Interviewer: A tyrosine sits on a helix of the transcription antitermination protein NusB, among methionine, phenylalanine and glutamine side chains. That is our site, and the target sequence is: MAKFSAARNKSRRFLVQALYQAQMAEVEFSELISLFQEDHNMKRADLTFFREVIEGINDNYSSLVNSIEEIGHRPFSESDPIERGILLIGSFELNYKGDIPYKVTINECVELAKYFGASGSFKYINSVLDSLSKTLRPGEYAAR

The starting minibinder, our first template, is: DLKEKVKALLKEVPDDENGQRFARFFARIVRKLDDDDDDEDKEEMLRWLYRVALHLAERRRRRQ

This is the structural model for those sequences.
Amino acid sequence: MAKFSAARNKSRRFLVQALYQAQMAEVEFSELISLFQEDHNMKRADLTFFREVIEGINDNYSSLVNSIEEIGHRPFSESDPIERGILLIGSFELNYKGDIPYKVTINECVELAKYFGASGSFKYINSVLDSLSKTLRPGEYAAR
Amino acid sequence: DLKEKVKALLKEVPDDENGQRFARFFARIVRKLDDDDDDEDKEEMLRWLYRVALHLAERRRRRQ
Repeated sequence: MAKFSAARNKSRRFLVQALYQAQMAEVEFSELISLFQEDHNMKRADLTFFREVIEGINDNYSSLVNSIEEIGHRPFSESDPIERGILLIGSFELNYKGDIPYKVTINECVELAKYFGASGSFKYINSVLDSLSKTLRPGEYAAR
Repeated sequence: DLKEKVKALLKEVPDDENGQRFARFFARIVRKLDDDDDDEDKEEMLRWLYRVALHLAERRRRRQ
């Protein structure tokens, strides 16, 4: 668990980078996957998790954005690109990675926001993902 | 070094909303790299920042 968690957390860091590049430079997801797979540091990460999440975000983009906008206090398009990427990662995990406890997803996304985001971004990330967890993980959330 | 290459490339990045966002993001990340990351992670991050800057600069050239 701990070993896989460290590699998975490295993958989440790379996912923030890839999603930022997609938004800022309009690079296709397939091109981003190729670029990151060639990166030396991906050998220290969980490549399977990286591919699954970025492909899943690509395949479910509109649905993930809609869920975030129903909860969030801001239009998704007006949020900072770092916040947008982290919310997509978190929303995808909550929807499709049921093997990851929702509190783990929130904690790791908050840590990403503390590292990559502006001051205070982590509070918004926490608020949105907690609210999404109430809807998407009702059994787990009730047992908290 | 890559940090100086990214700074130089920022002059080629369009002065639009995304270019301004990138410049602020770059400044924020560079401060964290000096404090927290090991040398391998720092180099990987700087290579990535260079790629982003290059892509942004290339988009400007195509529009001219």

How does it meet the target?

Designer: Mainly through its second and third helices, with Phe22, Phe25 and Trp48 against that tyrosine, the target's Tyr20. Every structure and binding outcome here comes from prediction, with nothing measured.

Interviewer: Suppose I claim that Ile29→Arg + Glu40→Ile + Asp41→Gly binds better than the template. Do you agree?

Designer: No, it is predicted to be about equal. Arg29 trades a nonpolar contact with the target's Phe116 for a backbone hydrogen bond at Tyr115. The other edits remove salt bridges to the target's Lys10 and Arg44, which therefore seem dispensable.

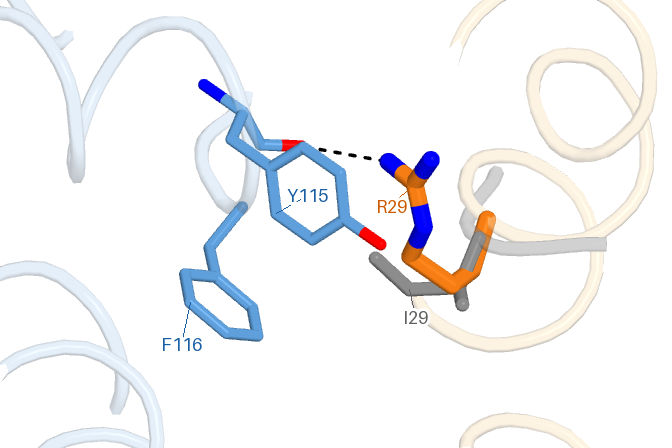
Ile29→Arg beside the target's Tyr115 and Phe116, with the old side chain gray, the new one orange and target residues blue. Only one of the repeated predictions is pictured each time, with dashes for its possible hydrogen bonds; some don't hold up in repeat predictions, and the text doesn't count them.

Interviewer: Does Arg28→His + Arg51→Met strengthen or weaken binding?

Designer: Neither, in the prediction. Arg28 hydrogen-bonds to the target's backbone at Phe116 and Gly117, and histidine offers similar bonds at Tyr115 and Gly117. Position 51 only grazes the target either way.

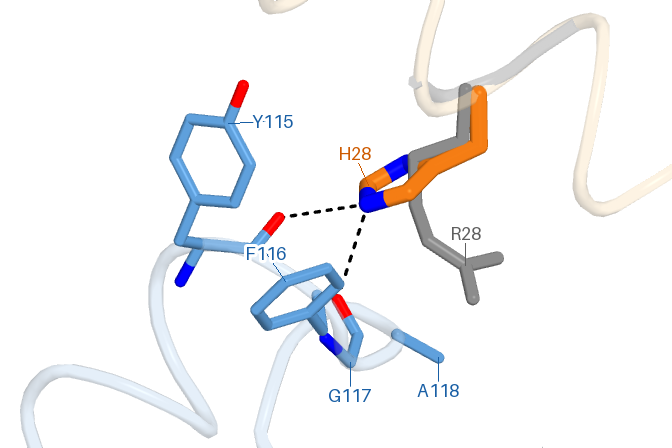
Arg28→His near target residues Tyr115 to Ala118.

Interviewer: Is Glu40→Lys + His55→Gln tolerated?

Designer: Yes, with predicted affinity about unchanged. Gln55 loses touch with the target's Val27 but preserves the hydrogen bond to Gln21. Lys40 gives up the bridge to the target's Arg44 and finds no lasting partner.

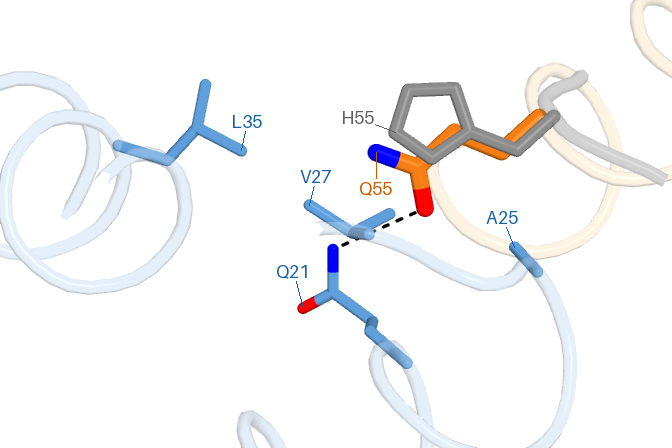
His55→Gln with the target's Gln21, Ala25 and Val27.

Interviewer: Could Asn18→Lys + Ile29→Met + Arg51→Glu boost binding?

Designer: It is expected to stay level. Lys18 adds a salt bridge to the target's Glu26 and a backbone hydrogen bond at Gln23, Met29 reaches Tyr115, and Glu51 stays peripheral. The contacts don't explain why these additions bring no gain.

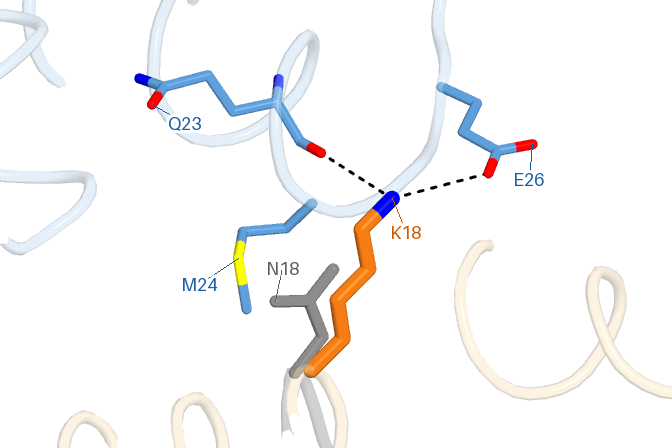
Asn18→Lys with the target's Gln23, Met24 and Glu26.

Interviewer: Would you call Phe25→Ile + Arg28→Met + His55→Ile a better binder?

Designer: No, it is predicted to bind worse. Ile25 no longer reaches the target's Phe116, Met28 drops arginine's backbone hydrogen bonds, and Ile55 cannot hydrogen-bond to Gln21. Losing polar contacts in two places may be the cost, though no edit is isolated.

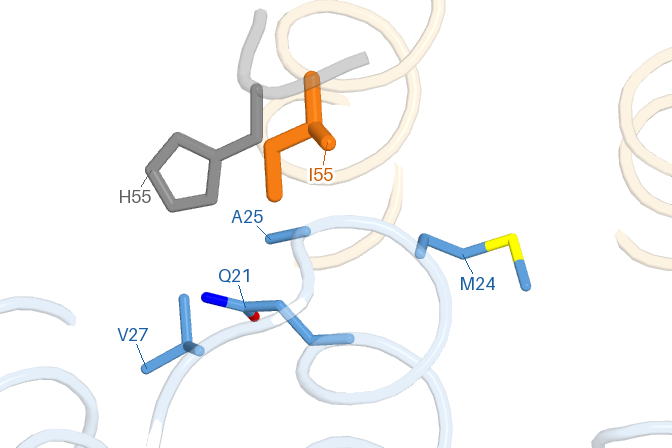
His55→Ile among the target's Gln21, Met24, Ala25 and Val27.

Interviewer: Which way does Arg21→Phe + Glu44→Gln + Leu56→Asp move binding?

Designer: Predicted binding barely moves. Phe21 spreads across the target's Tyr20, Asp80, Pro81 and Ile82, and Gln44 keeps the hydrogen bond to Gln17. Asp56 makes no lasting contact, and the binder's His55 loses its bond to Gln21, so gains and losses may cancel.

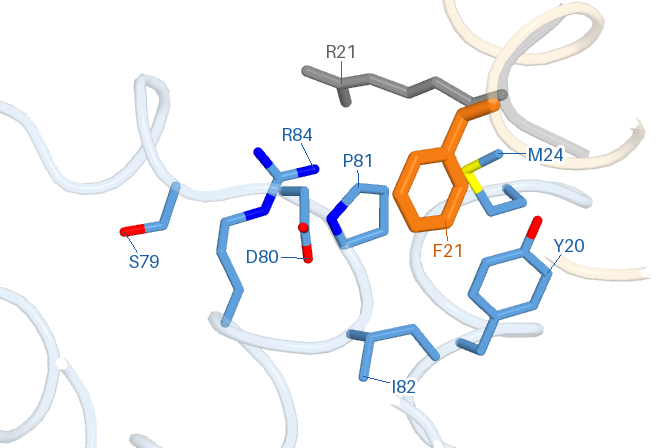
Arg21→Phe with the target's Tyr20, Asp80, Pro81 and Ile82.

Interviewer: Can the template take Lys32→Val + Glu44→Ser + Arg51→His without losing affinity?

Designer: Yes, computed affinity holds. Val32 still touches the target's Tyr115 but cannot hydrogen-bond to the Lys114 backbone. The short Ser44 lets go of the target's Phe14 and Gln17, and His51 is disengaged. None of the lost contacts appears essential here.

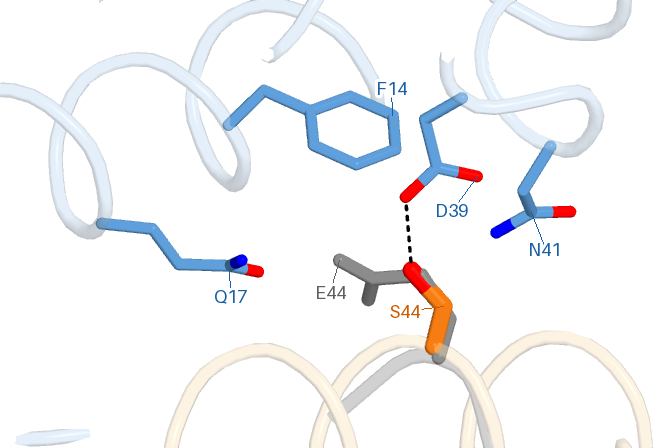
Glu44→Ser near the target's Phe14, Gln17 and Asn41.

Interviewer: Might Arg51→Thr + Arg59→Phe tighten binding?

Designer: It is predicted to stay level. Phe59 rests against the target's Ala25 and Glu26 as arginine does, without the salt bridge, and Thr51 remains marginal. This edge seems to accept a ring as well as a charge.

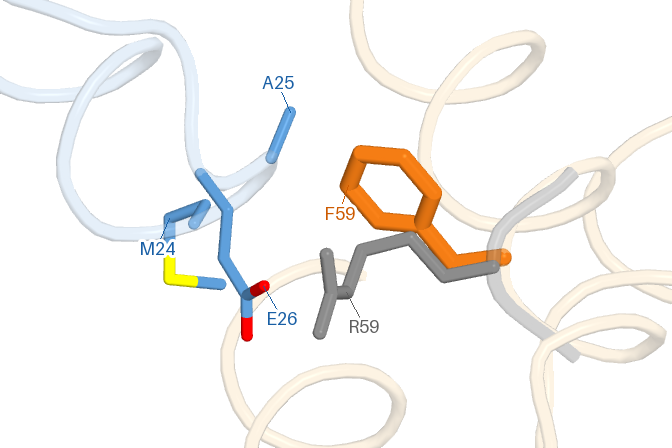
Arg59→Phe beside the target's Ala25 and Glu26.

Interviewer: Say Phe22→Glu + Glu40→Ser beats the template. Agree or disagree?

Designer: Disagree, it is modelled as weaker. Glu22 leaves the target's Tyr20 for Met24, although the binder's Phe26 steps in at the tyrosine. Ser40 loses its salt bridge, as in earlier neutral variants, so I suspect the swap of an aromatic ring for a charge.

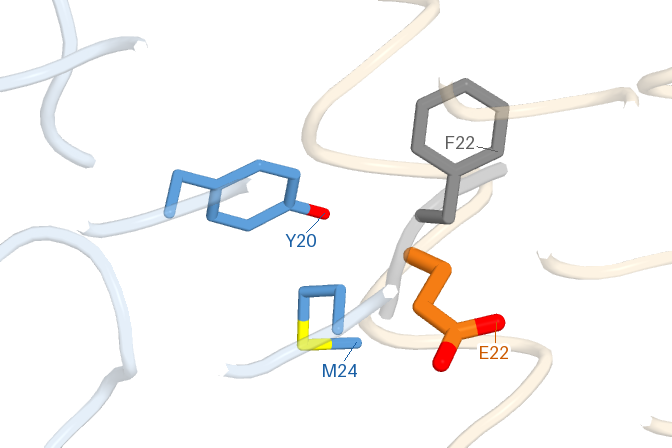
Phe22→Glu with the target's Tyr20 and Met24.

Interviewer: Is Phe22→Val + Trp48→Gln stronger or weaker?

Designer: Far weaker, by prediction. Val22 hardly reaches the target's Tyr20. Gln48 hydrogen-bonds to Gln21 but abandons the tryptophan's contacts with Gln17 and Tyr20. Stripping both rings from the tyrosine probably removes much buried surface, though I can't apportion the loss.

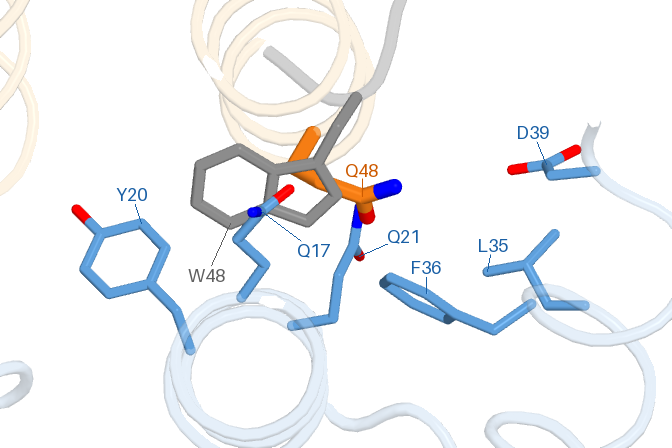
Trp48→Gln with the target's Gln17, Tyr20, Gln21 and Phe36.

Interviewer: Is Arg28→Phe + Asp38→Glu + Arg59→Lys tolerated?

Designer: Yes, expected affinity is about the same. Phe28 lies against the target's Phe116 and Gly117 without hydrogen bonds, so those bonds are not strictly required. Lys59 keeps the bridge to Glu26, and Glu38 has no regular partner.

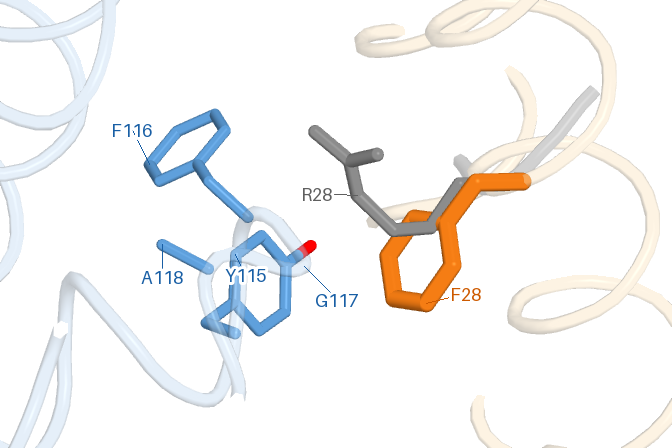
Arg28→Phe beside the target's Phe116 and Gly117.

Interviewer: Could Asn18→Phe + Glu44→Phe + Arg47→Glu improve binding?

Designer: No, it is predicted to reduce it. Phe18 retains the contact with the target's Met24, while Phe44 gains Phe36 but loses the Gln17 hydrogen bond. Glu47 turns a salt bridge with the target's Asp39 into a meeting of like charges, a plausible penalty.

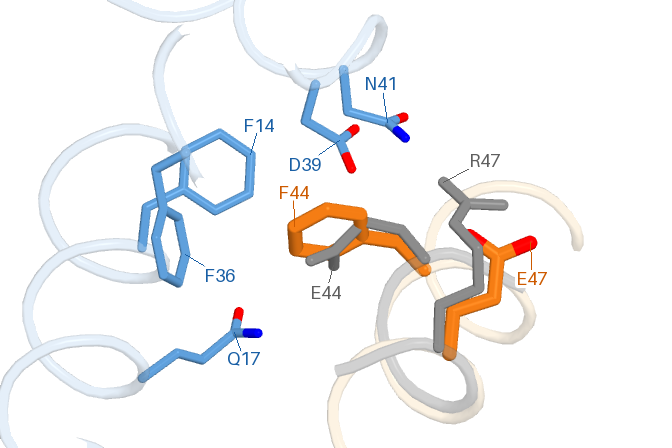
Glu44→Phe and Arg47→Glu around the target's Phe14, Gln17, Phe36 and Asp39.

Interviewer: My claim is that Arg28→Ala + Glu44→Arg + Met45→Gln binds better. Does it stand?

Designer: No, computed binding is worse. Ala28 loses the backbone hydrogen bonds, Arg44 turns toward the target's Glu38 to His40, and the binder shifts position. Gln45 hydrogen-bonds to Gln17 but leaves Tyr115 and Phe116, rings that probably suit a nonpolar methionine better.

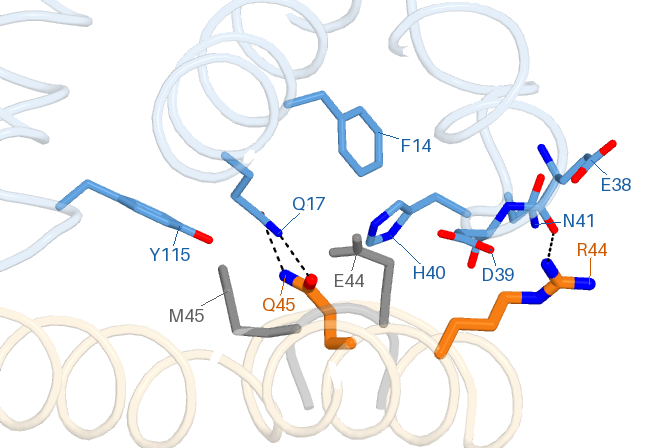
Glu44→Arg and Met45→Gln near the target's Gln17, Asp39, His40 and Tyr115.

Interviewer: Does Asn18→Lys + His55→Gln strengthen or weaken binding?

Designer: It is predicted to strengthen it, and becomes the template. Lys18 again reaches the target's Gln23 backbone and Glu26, Gln55 holds Gln21, and the binder's Arg21 pairs with Asp80. Both edits appear in earlier neutral variants, so the benefit seems to depend on their company.

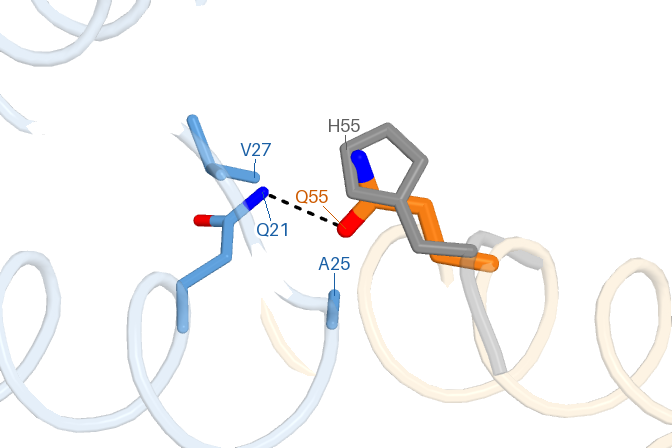
His55→Gln with the target's Gln21, Ala25 and Val27.

Interviewer: Does that template tolerate Phe25→Asn + Asp36→Thr + Leu56→Met?

Designer: Yes, and predicted affinity even improves, so all three edits carry forward. Asn25 gives up the target's Ile82 and Phe116 but hydrogen-bonds to Tyr20 and Asp80, which a phenylalanine or isoleucine side chain cannot do. Met56 settles against Met24 and Ala25, where leucine only brushed Met24. Position 36 stays out of contact. The new hydrogen bonds and the closer fit may both help.

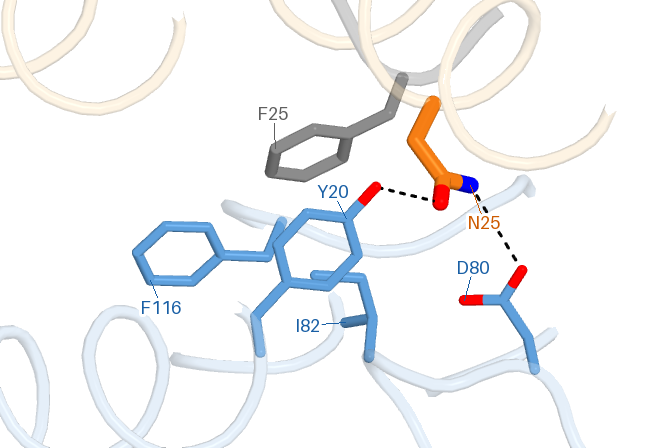
Phe25→Asn with the target's Tyr20, Asp80, Ile82 and Phe116.

Interviewer: Could Arg21→Gln + Phe22→Ile add to that?

Designer: No, binding is expected to fall. The binder's new Gln21 loses the salt bridge to Asp80, and Ile22 moves from the target's Tyr20 to Met24. Once more the binder's Phe26 reaches the tyrosine, apparently without making up the loss.

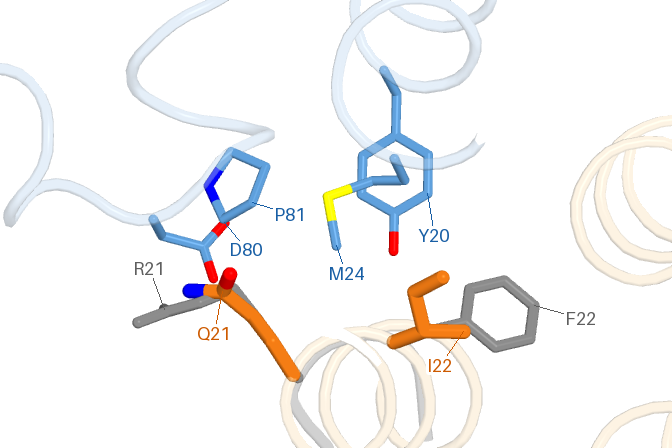
Arg21→Gln and Phe22→Ile with the target's Tyr20, Met24, Asp80 and Pro81.

Interviewer: Would you agree that Arg21→Lys + Val52→Tyr outdoes the template?

Designer: No, it is predicted to bind far worse. Lys21 keeps the charge but misses the target's Asp80. Tyr52 retains valine's contacts with the target's Tyr20 and Gln21 and adds Ala25, yet binder hydrogen bonds to Gln23 and Tyr115 disappear. The large ring may crowd the interface, but the contacts don't fully explain such a drop.

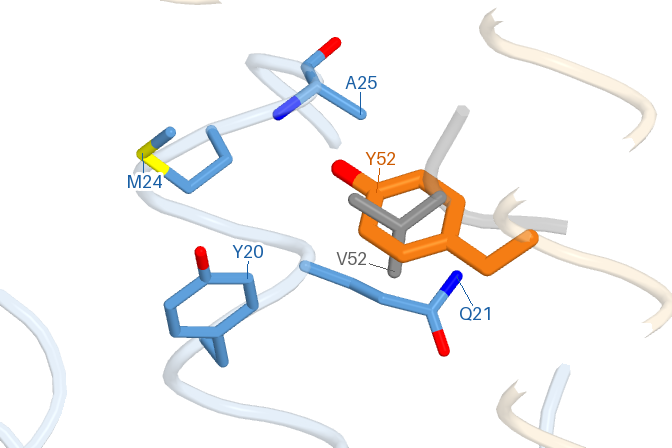
Val52→Tyr among the target's Tyr20, Gln21, Met24 and Ala25.

Interviewer: Does Asn25→Arg + Arg51→Glu make binding stronger or weaker?

Designer: Weaker, in the prediction. Arg25 bridges to the target's Asp80 but loses the hydrogen bond to Tyr20. In this template the binder's Arg51 pairs with Asp39, so Glu51 now faces a like charge. That could explain why the same edit passes earlier, when position 51 hardly touches the target.

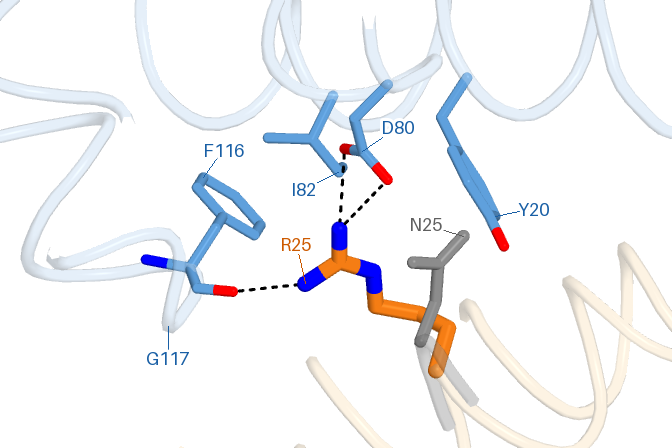
Asn25→Arg with the target's Tyr20, Asp80, Ile82 and Phe116.

Interviewer: Which design comes out best overall?

Designer: The one carrying Asn18→Lys + Phe25→Asn + Asp36→Thr + His55→Gln + Leu56→Met. It is predicted to bind far better than the start, with a confidently modelled interface. Its sequence is: DLKEKVKALLKEVPDDEKGQRFARNFARIVRKLDDTDDDEDKEEMLRWLYRVALQMAERRRRRQ

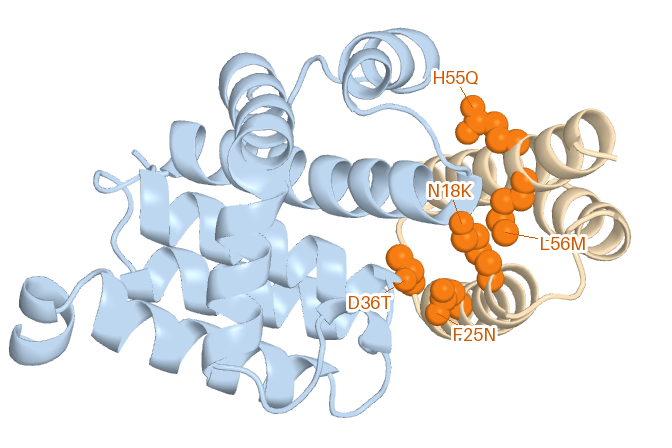
The final complex, with the target pale blue, the binder pale orange and side chains that differ from the start as orange spheres.

Interviewer: So what does this target want from a binder?

Designer: The predictions favor a close fit around the target's Tyr20, with aromatic Phe22 and Trp48, a compact Val52, and Asn25 hydrogen-bonding to both the tyrosine and Asp80. They favor methionines on the nonpolar patches, Met45 at Tyr115 and Phe116, and Met56 at Met24 and Ala25. Around these, Gln55 supplies a hydrogen bond to the target's Gln21, and positive side chains meet its acids: Lys18 at Glu26, Arg21 at Asp80 and Arg51 at Asp39. Binder positions 29, 40 and 59 look more forgiving.

Since the edits come in groups, each preference is an inference. The predictions argue against removing the rings at binder positions 22 and 48, putting a bulky residue at 52 or a polar one at 45, and placing an acid opposite the target's Asp39.